# Editing a minibinder against Varibaculum signal peptidase I

The target is signal peptidase I from Varibaculum.

Target sequence: MKILKKLLGAIGTLGIIGIMAVNAYPMLMGGKMYQIETGSMEPTIKTGSYVLIKPTEEIKTGQVIMFDQVGYPVPIVHRVVAINAGGKTLTTRGDANGTEDASIDRSQVRGVVTDVFSQYGAYHRPYQIGAGILSLGLVGLSLTQTSKKGSHKKDA

Starting binder sequence: QVYYSDNSKEQLRDMMFIIKAFQALLAKKLKELEKELKEIEKEMKKGGGKEEKEEEKEEVEEEIAQVKILDAALDFFLEFFRAQLNA

None of these binders has been made or assayed, so every structure and every effect on binding is a computed prediction.

Mutant 1. Glutamate 36 to asparagine, in the binder's first helix, is predicted to leave binding about the same as in the starting design, which serves as the first reference. Glu36 has no consistent contact with the target, and Asn36 only grazes the target's Thr146. The edit removes a negative charge and shortens the side chain, but there seems to be little here for either residue to engage. The reference keeps Glu36.

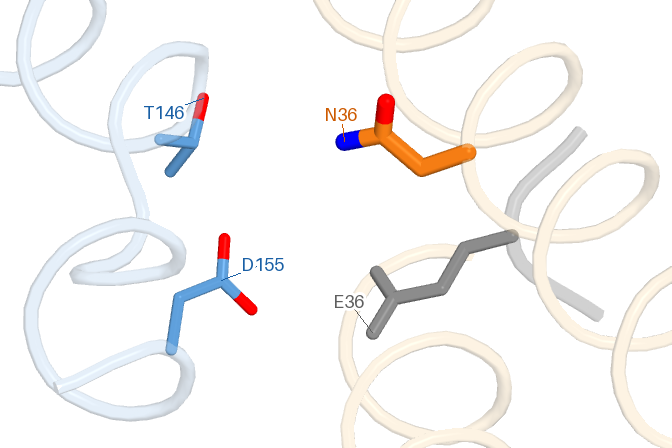
Glutamate 36 to asparagine is shown with target Thr146 and Asp155, with the old side chain in gray, the new one in orange and the target's residues in blue. Throughout, dashed lines are the polar contacts of just the one model drawn; the text counts only contacts that most of the models share.

Mutant 2. With glutamate 36 to tyrosine, at the same site in the first helix, predicted binding holds steady. Tyrosine offers a broad aromatic face and a hydroxyl group, yet Tyr36, like Glu36, finds no lasting partner on the target. Acidic, small polar and aromatic side chains all fare alike here, which suggests that the position lies outside the working interface. The edit is dropped.

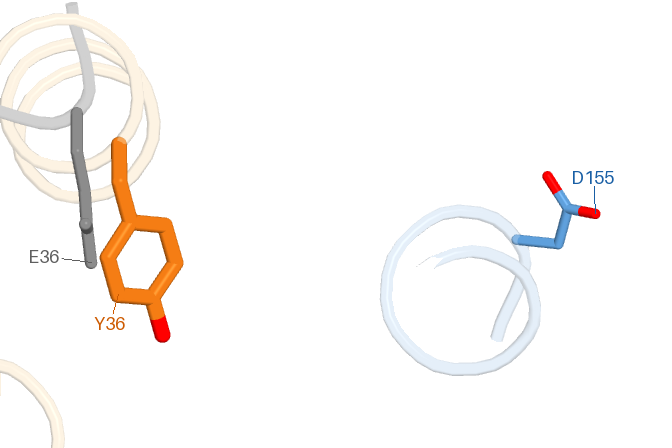
Glutamate 36 to tyrosine is shown with target Asp155.

Mutant 3. Phenylalanine 77 to methionine, in the binder's second helix, is predicted to boost binding. Phe77 rests against Met20 in a helix of the target, and Met77 does the same. The contacts that change are on the binder's first helix, where Leu25 picks up the target's Leu136 and Met15 loses the target's Asn23. Methionine is still hydrophobic but is slimmer and more flexible than a phenyl ring, so it may let the binder settle more comfortably around Met20. That is an inference, since the partner at the edited site stays the same. The mutant becomes the reference, and Met77 is carried forward.

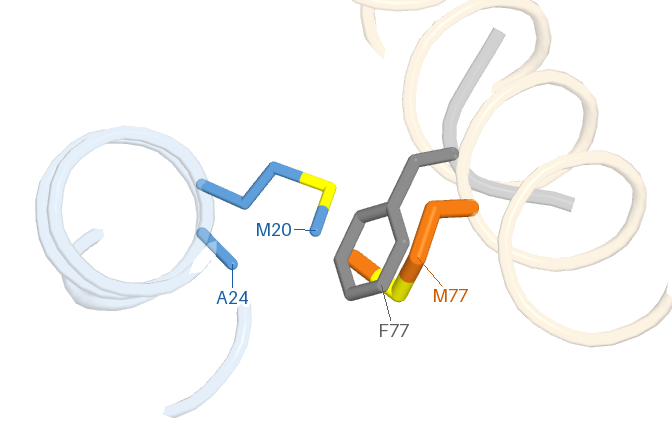
Phenylalanine 77 to methionine is shown with target Met20 and Ala24.

Mutant 4. Glutamate 32 to leucine, in the binder's first helix, gives a predicted boost in binding over the Met77 reference. Glu32 lightly brushes the target's Leu143, and Leu32 brushes both Leu143 and Gln145. Farther along the interface, binder Met15 regains its contact with target Asn23. A nonpolar side chain is plausibly a better neighbor for Leu143 than a carboxylate, which prefers to stay surrounded by water. Leucine also favors helical structure. The direct contacts are faint, however, and explain the gain only in part. The new reference carries both Leu32 and Met77.

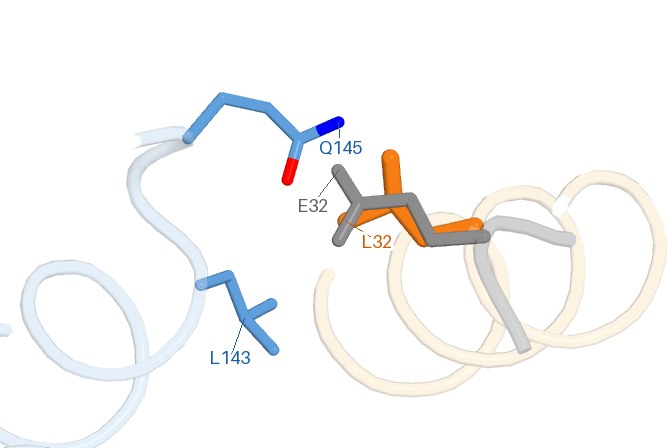
Glutamate 32 to leucine is shown with target Leu143 and Gln145.

Mutant 5. Serine 8 to asparagine, in the loop leading into the binder's first helix, makes no appreciable difference to predicted binding. Neither Ser8 nor Asn8 stays in contact with the target. Both are small polar residues suited to an exposed loop, and the amide appears to find no more use than the hydroxyl it replaces. Ser8 stays in the reference.

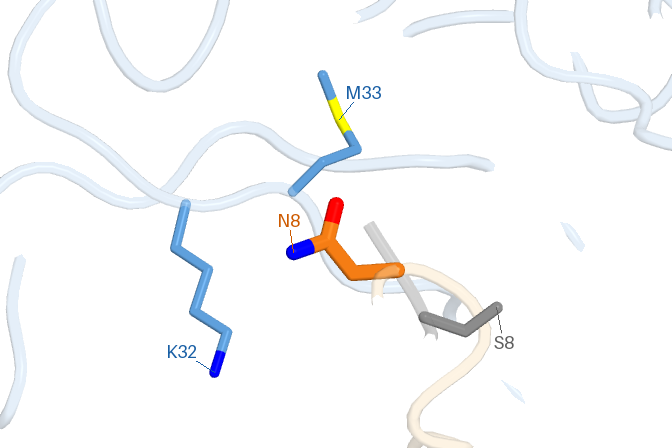
Serine 8 to asparagine is shown with target Lys32 and Met33.

Mutant 6. Tyrosine 4 to alanine, in the binder's N-terminal loop, is predicted to have a neutral effect on binding. In the reference, Tyr4 only skims the target's Tyr34, Gln35 and Glu37. Ala4 sits against Tyr34, on a strand of the target, while the backbone hydrogen bond from binder Gln1 to target Ser40 disappears. Removing a whole aromatic ring at no clear cost suggests that the ring contributes little, although the new contact and the lost bond could also offset each other. The reference retains Tyr4.

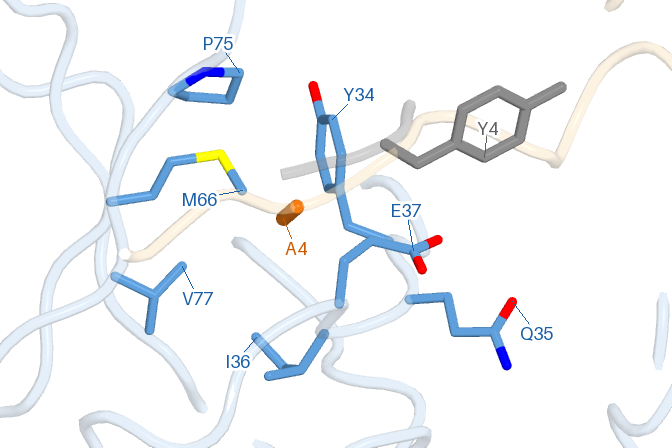
Tyrosine 4 to alanine is shown with target Tyr34, Gln35, Ile36, Glu37, Met66, Pro75 and Val77, with the old binder overlaid on the new pose.

Mutant 7. After asparagine 7 to lysine, in the same binder loop, binding is expected to stay much as it is. Asn7 has no stable contact with the target, whereas the longer Lys7 forms a hydrogen bond with the target's Gln35 and a salt bridge with its Glu37. The charges are complementary, but the pairing brings no clear advantage. One possible reason is that polar groups give up favorable interactions with water when they pair, and a flexible lysine also loses freedom of movement. The edit is not kept.

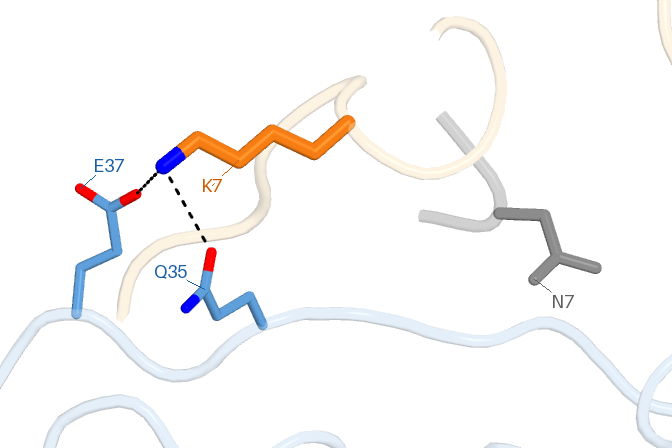
Asparagine 7 to lysine is shown with target Gln35 and Glu37, with the old binder overlaid on the new pose.

Mutant 8. Valine 2 to asparagine, near the binder's N terminus, neither boosts nor diminishes predicted binding to any clear degree. Val2 makes glancing contact with the target's Ile36, Glu37, Thr38, Val74 and Pro75. Asn2 lies more firmly against Val74, and binder Gln1 loses its backbone hydrogen bond to target Ser40. Since a polar amide serves about as well as a branched hydrocarbon, the position probably does not occupy a demanding hydrophobic pocket. Val2 remains.

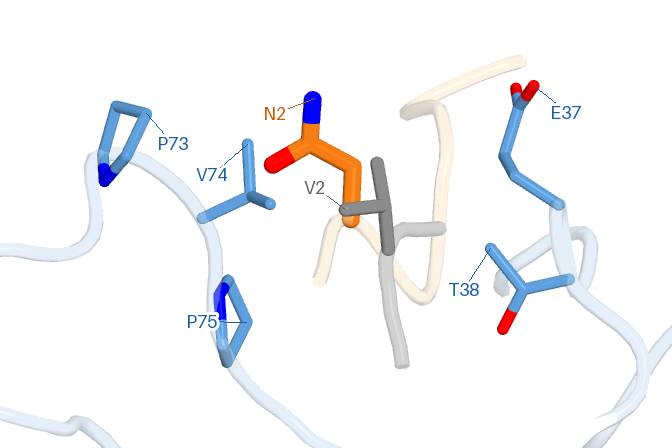
Valine 2 to asparagine is shown with target Glu37, Thr38, Pro73, Val74 and Pro75.

Mutant 9. Glutamine 1 to asparagine, at the very start of the binder, leaves predicted binding essentially unchanged. Gln1 makes backbone hydrogen bonds to the target's Thr38 and Ser40 and leans on its Tyr72, all in loops. Asn1, shorter by a methylene group, keeps the bond to Thr38 and the packing on Tyr72. It gives up the bond to Ser40 and forms one with Tyr72. This looks like an even exchange of polar partners, and the reference keeps Gln1.

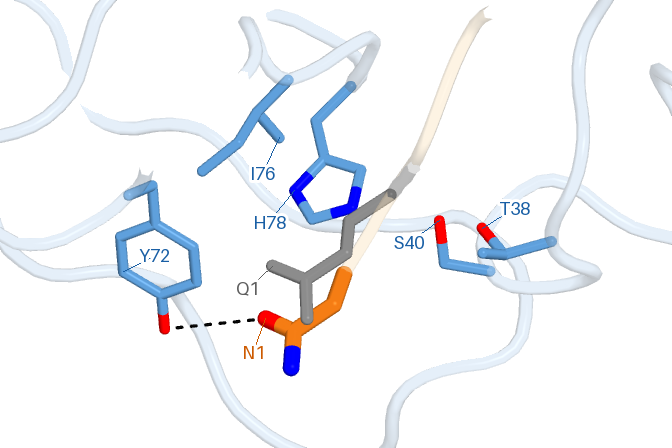
Glutamine 1 to asparagine is shown with target Thr38, Ser40, Tyr72, Ile76 and His78.

Mutant 10. For phenylalanine 22 to tyrosine, in the binder's first helix, the prediction is little or no change in binding. Phe22 nestles against Thr13 and Ile16 on one target helix and Val139 on another. Tyr22 preserves those contacts, adds the target's Leu136 and uses its hydroxyl to form a hydrogen bond with Thr13. At the binder's N terminus, Gln1 loses its backbone bond to target Ser40. The ring common to both residues likely does most of the work, with the hydroxyl accommodated because it has a polar partner. Phe22 is retained.

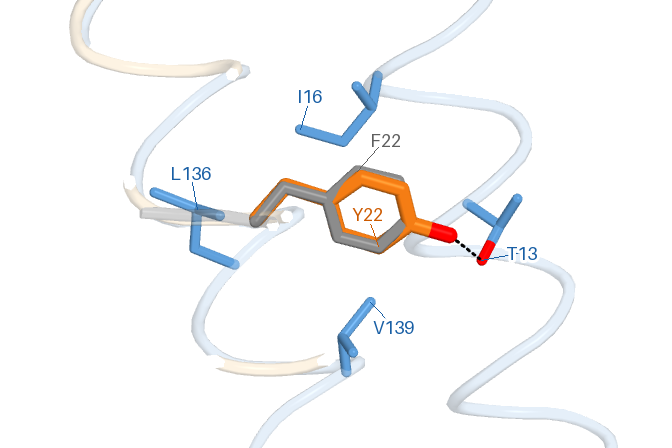
Phenylalanine 22 to tyrosine is shown with target Thr13, Ile16, Leu136 and Val139.

Mutant 11. Glutamate 43 to alanine, near the far end of the binder's first helix, yields predicted binding on a par with the reference. Neither Glu43 nor Ala43 holds a contact with the target. Alanine suits a helix well, and the lost charge has no evident role in recognizing the target. The edit is set aside.

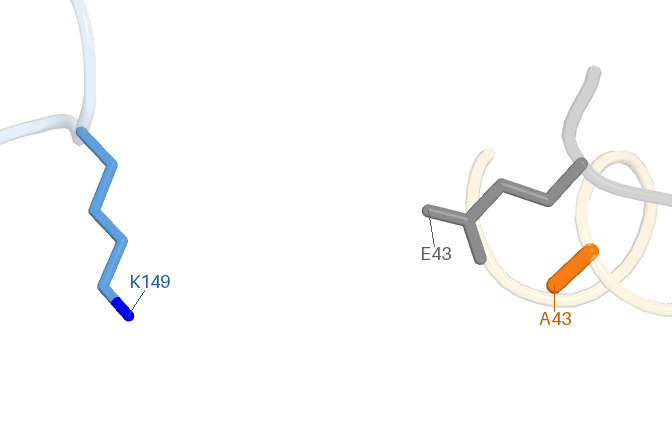
Glutamate 43 to alanine is shown with target Lys149.

Mutant 12. Tyrosine 4 to leucine, in the binder's N-terminal loop, is predicted to bind about as well as the reference. Where Tyr4 skims the target's Tyr34, Gln35 and Glu37, Leu4 tucks into a largely nonpolar patch formed by Tyr34, Ile36, Met66, Pro75 and Val77. Binder Ser5 also comes to rest against target Glu37. Leucine appears chemically well matched to the patch, so the contacts do not explain the lack of a gain. With tyrosine, alanine and leucine all comparable, the outcome seems insensitive to packing at this position. Tyr4 stays.

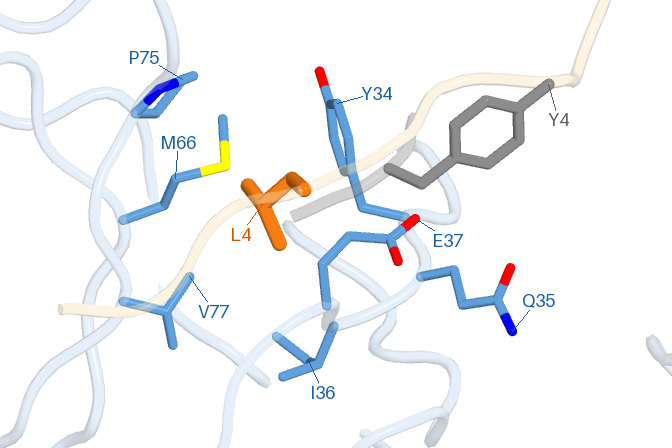
Tyrosine 4 to leucine is shown with target Tyr34, Gln35, Ile36, Glu37, Met66, Pro75 and Val77.

Mutant 13. Glutamine 1 to serine, at the binder's N terminus, has no notable effect on predicted binding. Ser1 keeps the backbone hydrogen bonds that Gln1 makes to the target's Thr38 and Ser40 and adds one to His78, but no longer packs against Tyr72. Glutamine, asparagine and serine all share the backbone bond to Thr38. This suggests that the main chain provides the attachment, leaving latitude in the choice of polar side chain. The reference is unchanged.

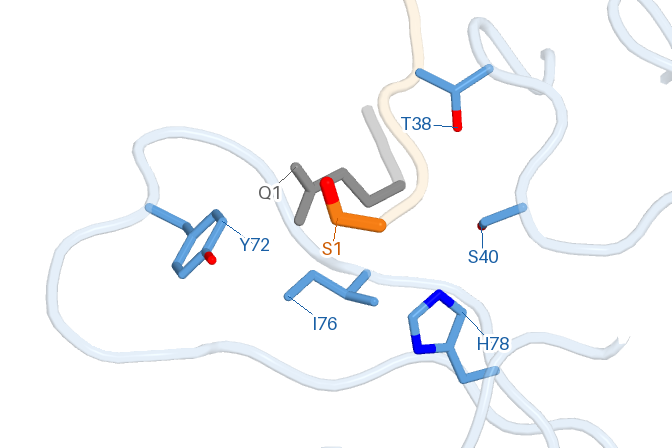
Glutamine 1 to serine is shown with target Thr38, Ser40, Tyr72, Ile76 and His78.

Mutant 14. Methionine 15 to arginine, in the binder's first helix, is predicted to diminish binding sharply. Met15 lies against the target's Ile19, Met20 and Asn23. Arg15 still touches Asn23 and forms a hydrogen bond with it, but abandons the hydrophobic Ile19 and Met20. Neighboring binder residues lose their hold as well: Gln11 loses its hydrogen bond to the backbone of target Tyr123, Asp14 its packing on Ile129, and Ile18 its packing on Gly132. A long, charged side chain probably cannot be buried in this nonpolar site and disturbs how the helix sits, a cost that the new hydrogen bond does not repay. The reference keeps Met15.

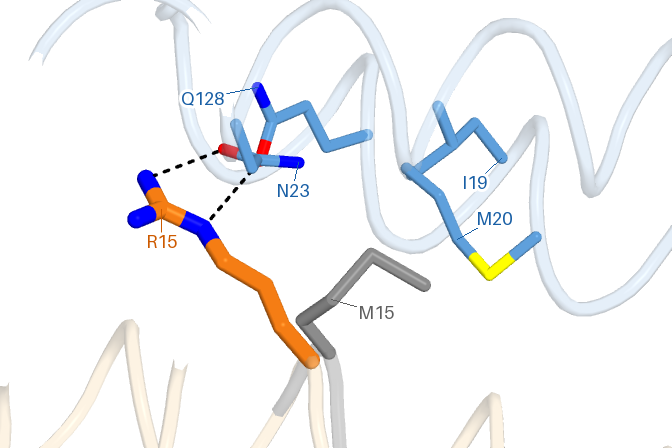
Methionine 15 to arginine is shown with target Ile19, Met20, Asn23 and Gln128.

Mutant 15. Glutamate 43 to arginine, late in the binder's first helix, leaves binding roughly level in the prediction. Arg43, like Glu43, makes no persistent contact with the target. Elsewhere, binder Tyr3 slips away from target Val74 without evident cost. Negative, neutral and positive residues all perform similarly at position 43, as expected for a site away from the interface. Glu43 remains.

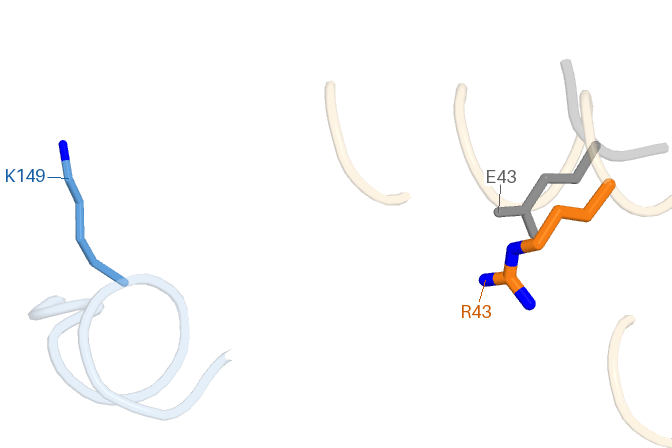
Glutamate 43 to arginine is shown with target Lys149.

Mutant 16. Lysine 29 to phenylalanine, in the binder's first helix, greatly diminishes predicted binding. Lys29 packs against the target's Leu143 and so does Phe29, so the contacts do not account for the drop. Lysine can lay its flexible hydrocarbon stem along a leucine while keeping its charged tip in water. A rigid, wholly nonpolar ring may fit this spot less well, but that is conjecture. The reference keeps Lys29.

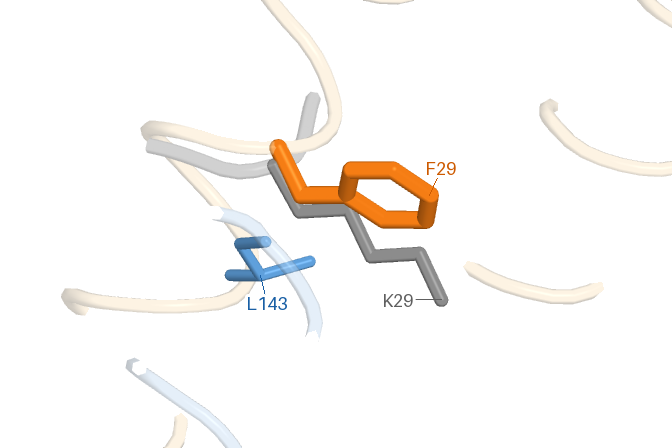
Lysine 29 to phenylalanine is shown with target Leu143.

The best design overall is mutant 4, which combines phenylalanine 77 to methionine with glutamate 32 to leucine. It is predicted to bind far better than the starting design, and its interface is modelled with confidence.

Final binder sequence: QVYYSDNSKEQLRDMMFIIKAFQALLAKKLKLLEKELKEIEKEMKKGGGKEEKEEEKEEVEEEIAQVKILDAALDFMLEFFRAQLNA

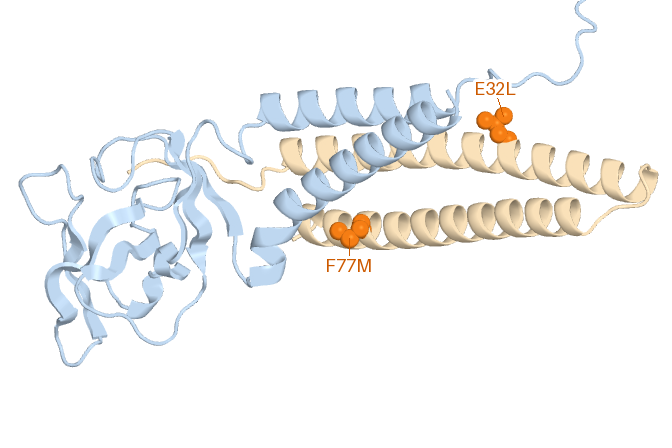
The whole final complex is shown with the target in pale blue, the binder in pale orange and the side chains that differ from the start as orange spheres.

The predictions favor a binder that lays nonpolar side chains along the target's hydrophobic helices. On the binder's first helix, Met15 and Ile19 meet the target's Met20, while Ile18, Ala21, Phe22 and Leu25 cover the stretch from target Gly132 to Leu143. On the second helix, Leu74, Met77, Phe80, Phe81 and Gln84 cover target Met20 through Leu28. At one end of this surface, binder Glu10 and Asp14 form salt bridges with target Arg125, and Gln11 bonds to the backbone of target Tyr123. Many of these positions are unedited, so their roles rest on modelled contacts alone.

Among the edited positions, the predictions favor nonpolar methionine at 15, methionine over phenylalanine at 77, leucine over glutamate at 32 and lysine over phenylalanine at 29, with either phenylalanine or tyrosine acceptable at 22. The edits to avoid are arginine at 15, which brings charge to a hydrophobic site, and phenylalanine at 29, even though it sits beside a target leucine. Positions 36 and 43 and the N-terminal loop tolerate every substitution tried, and added hydrogen bonds, a salt bridge or extra packing in that loop bring no clear predicted boost in binding.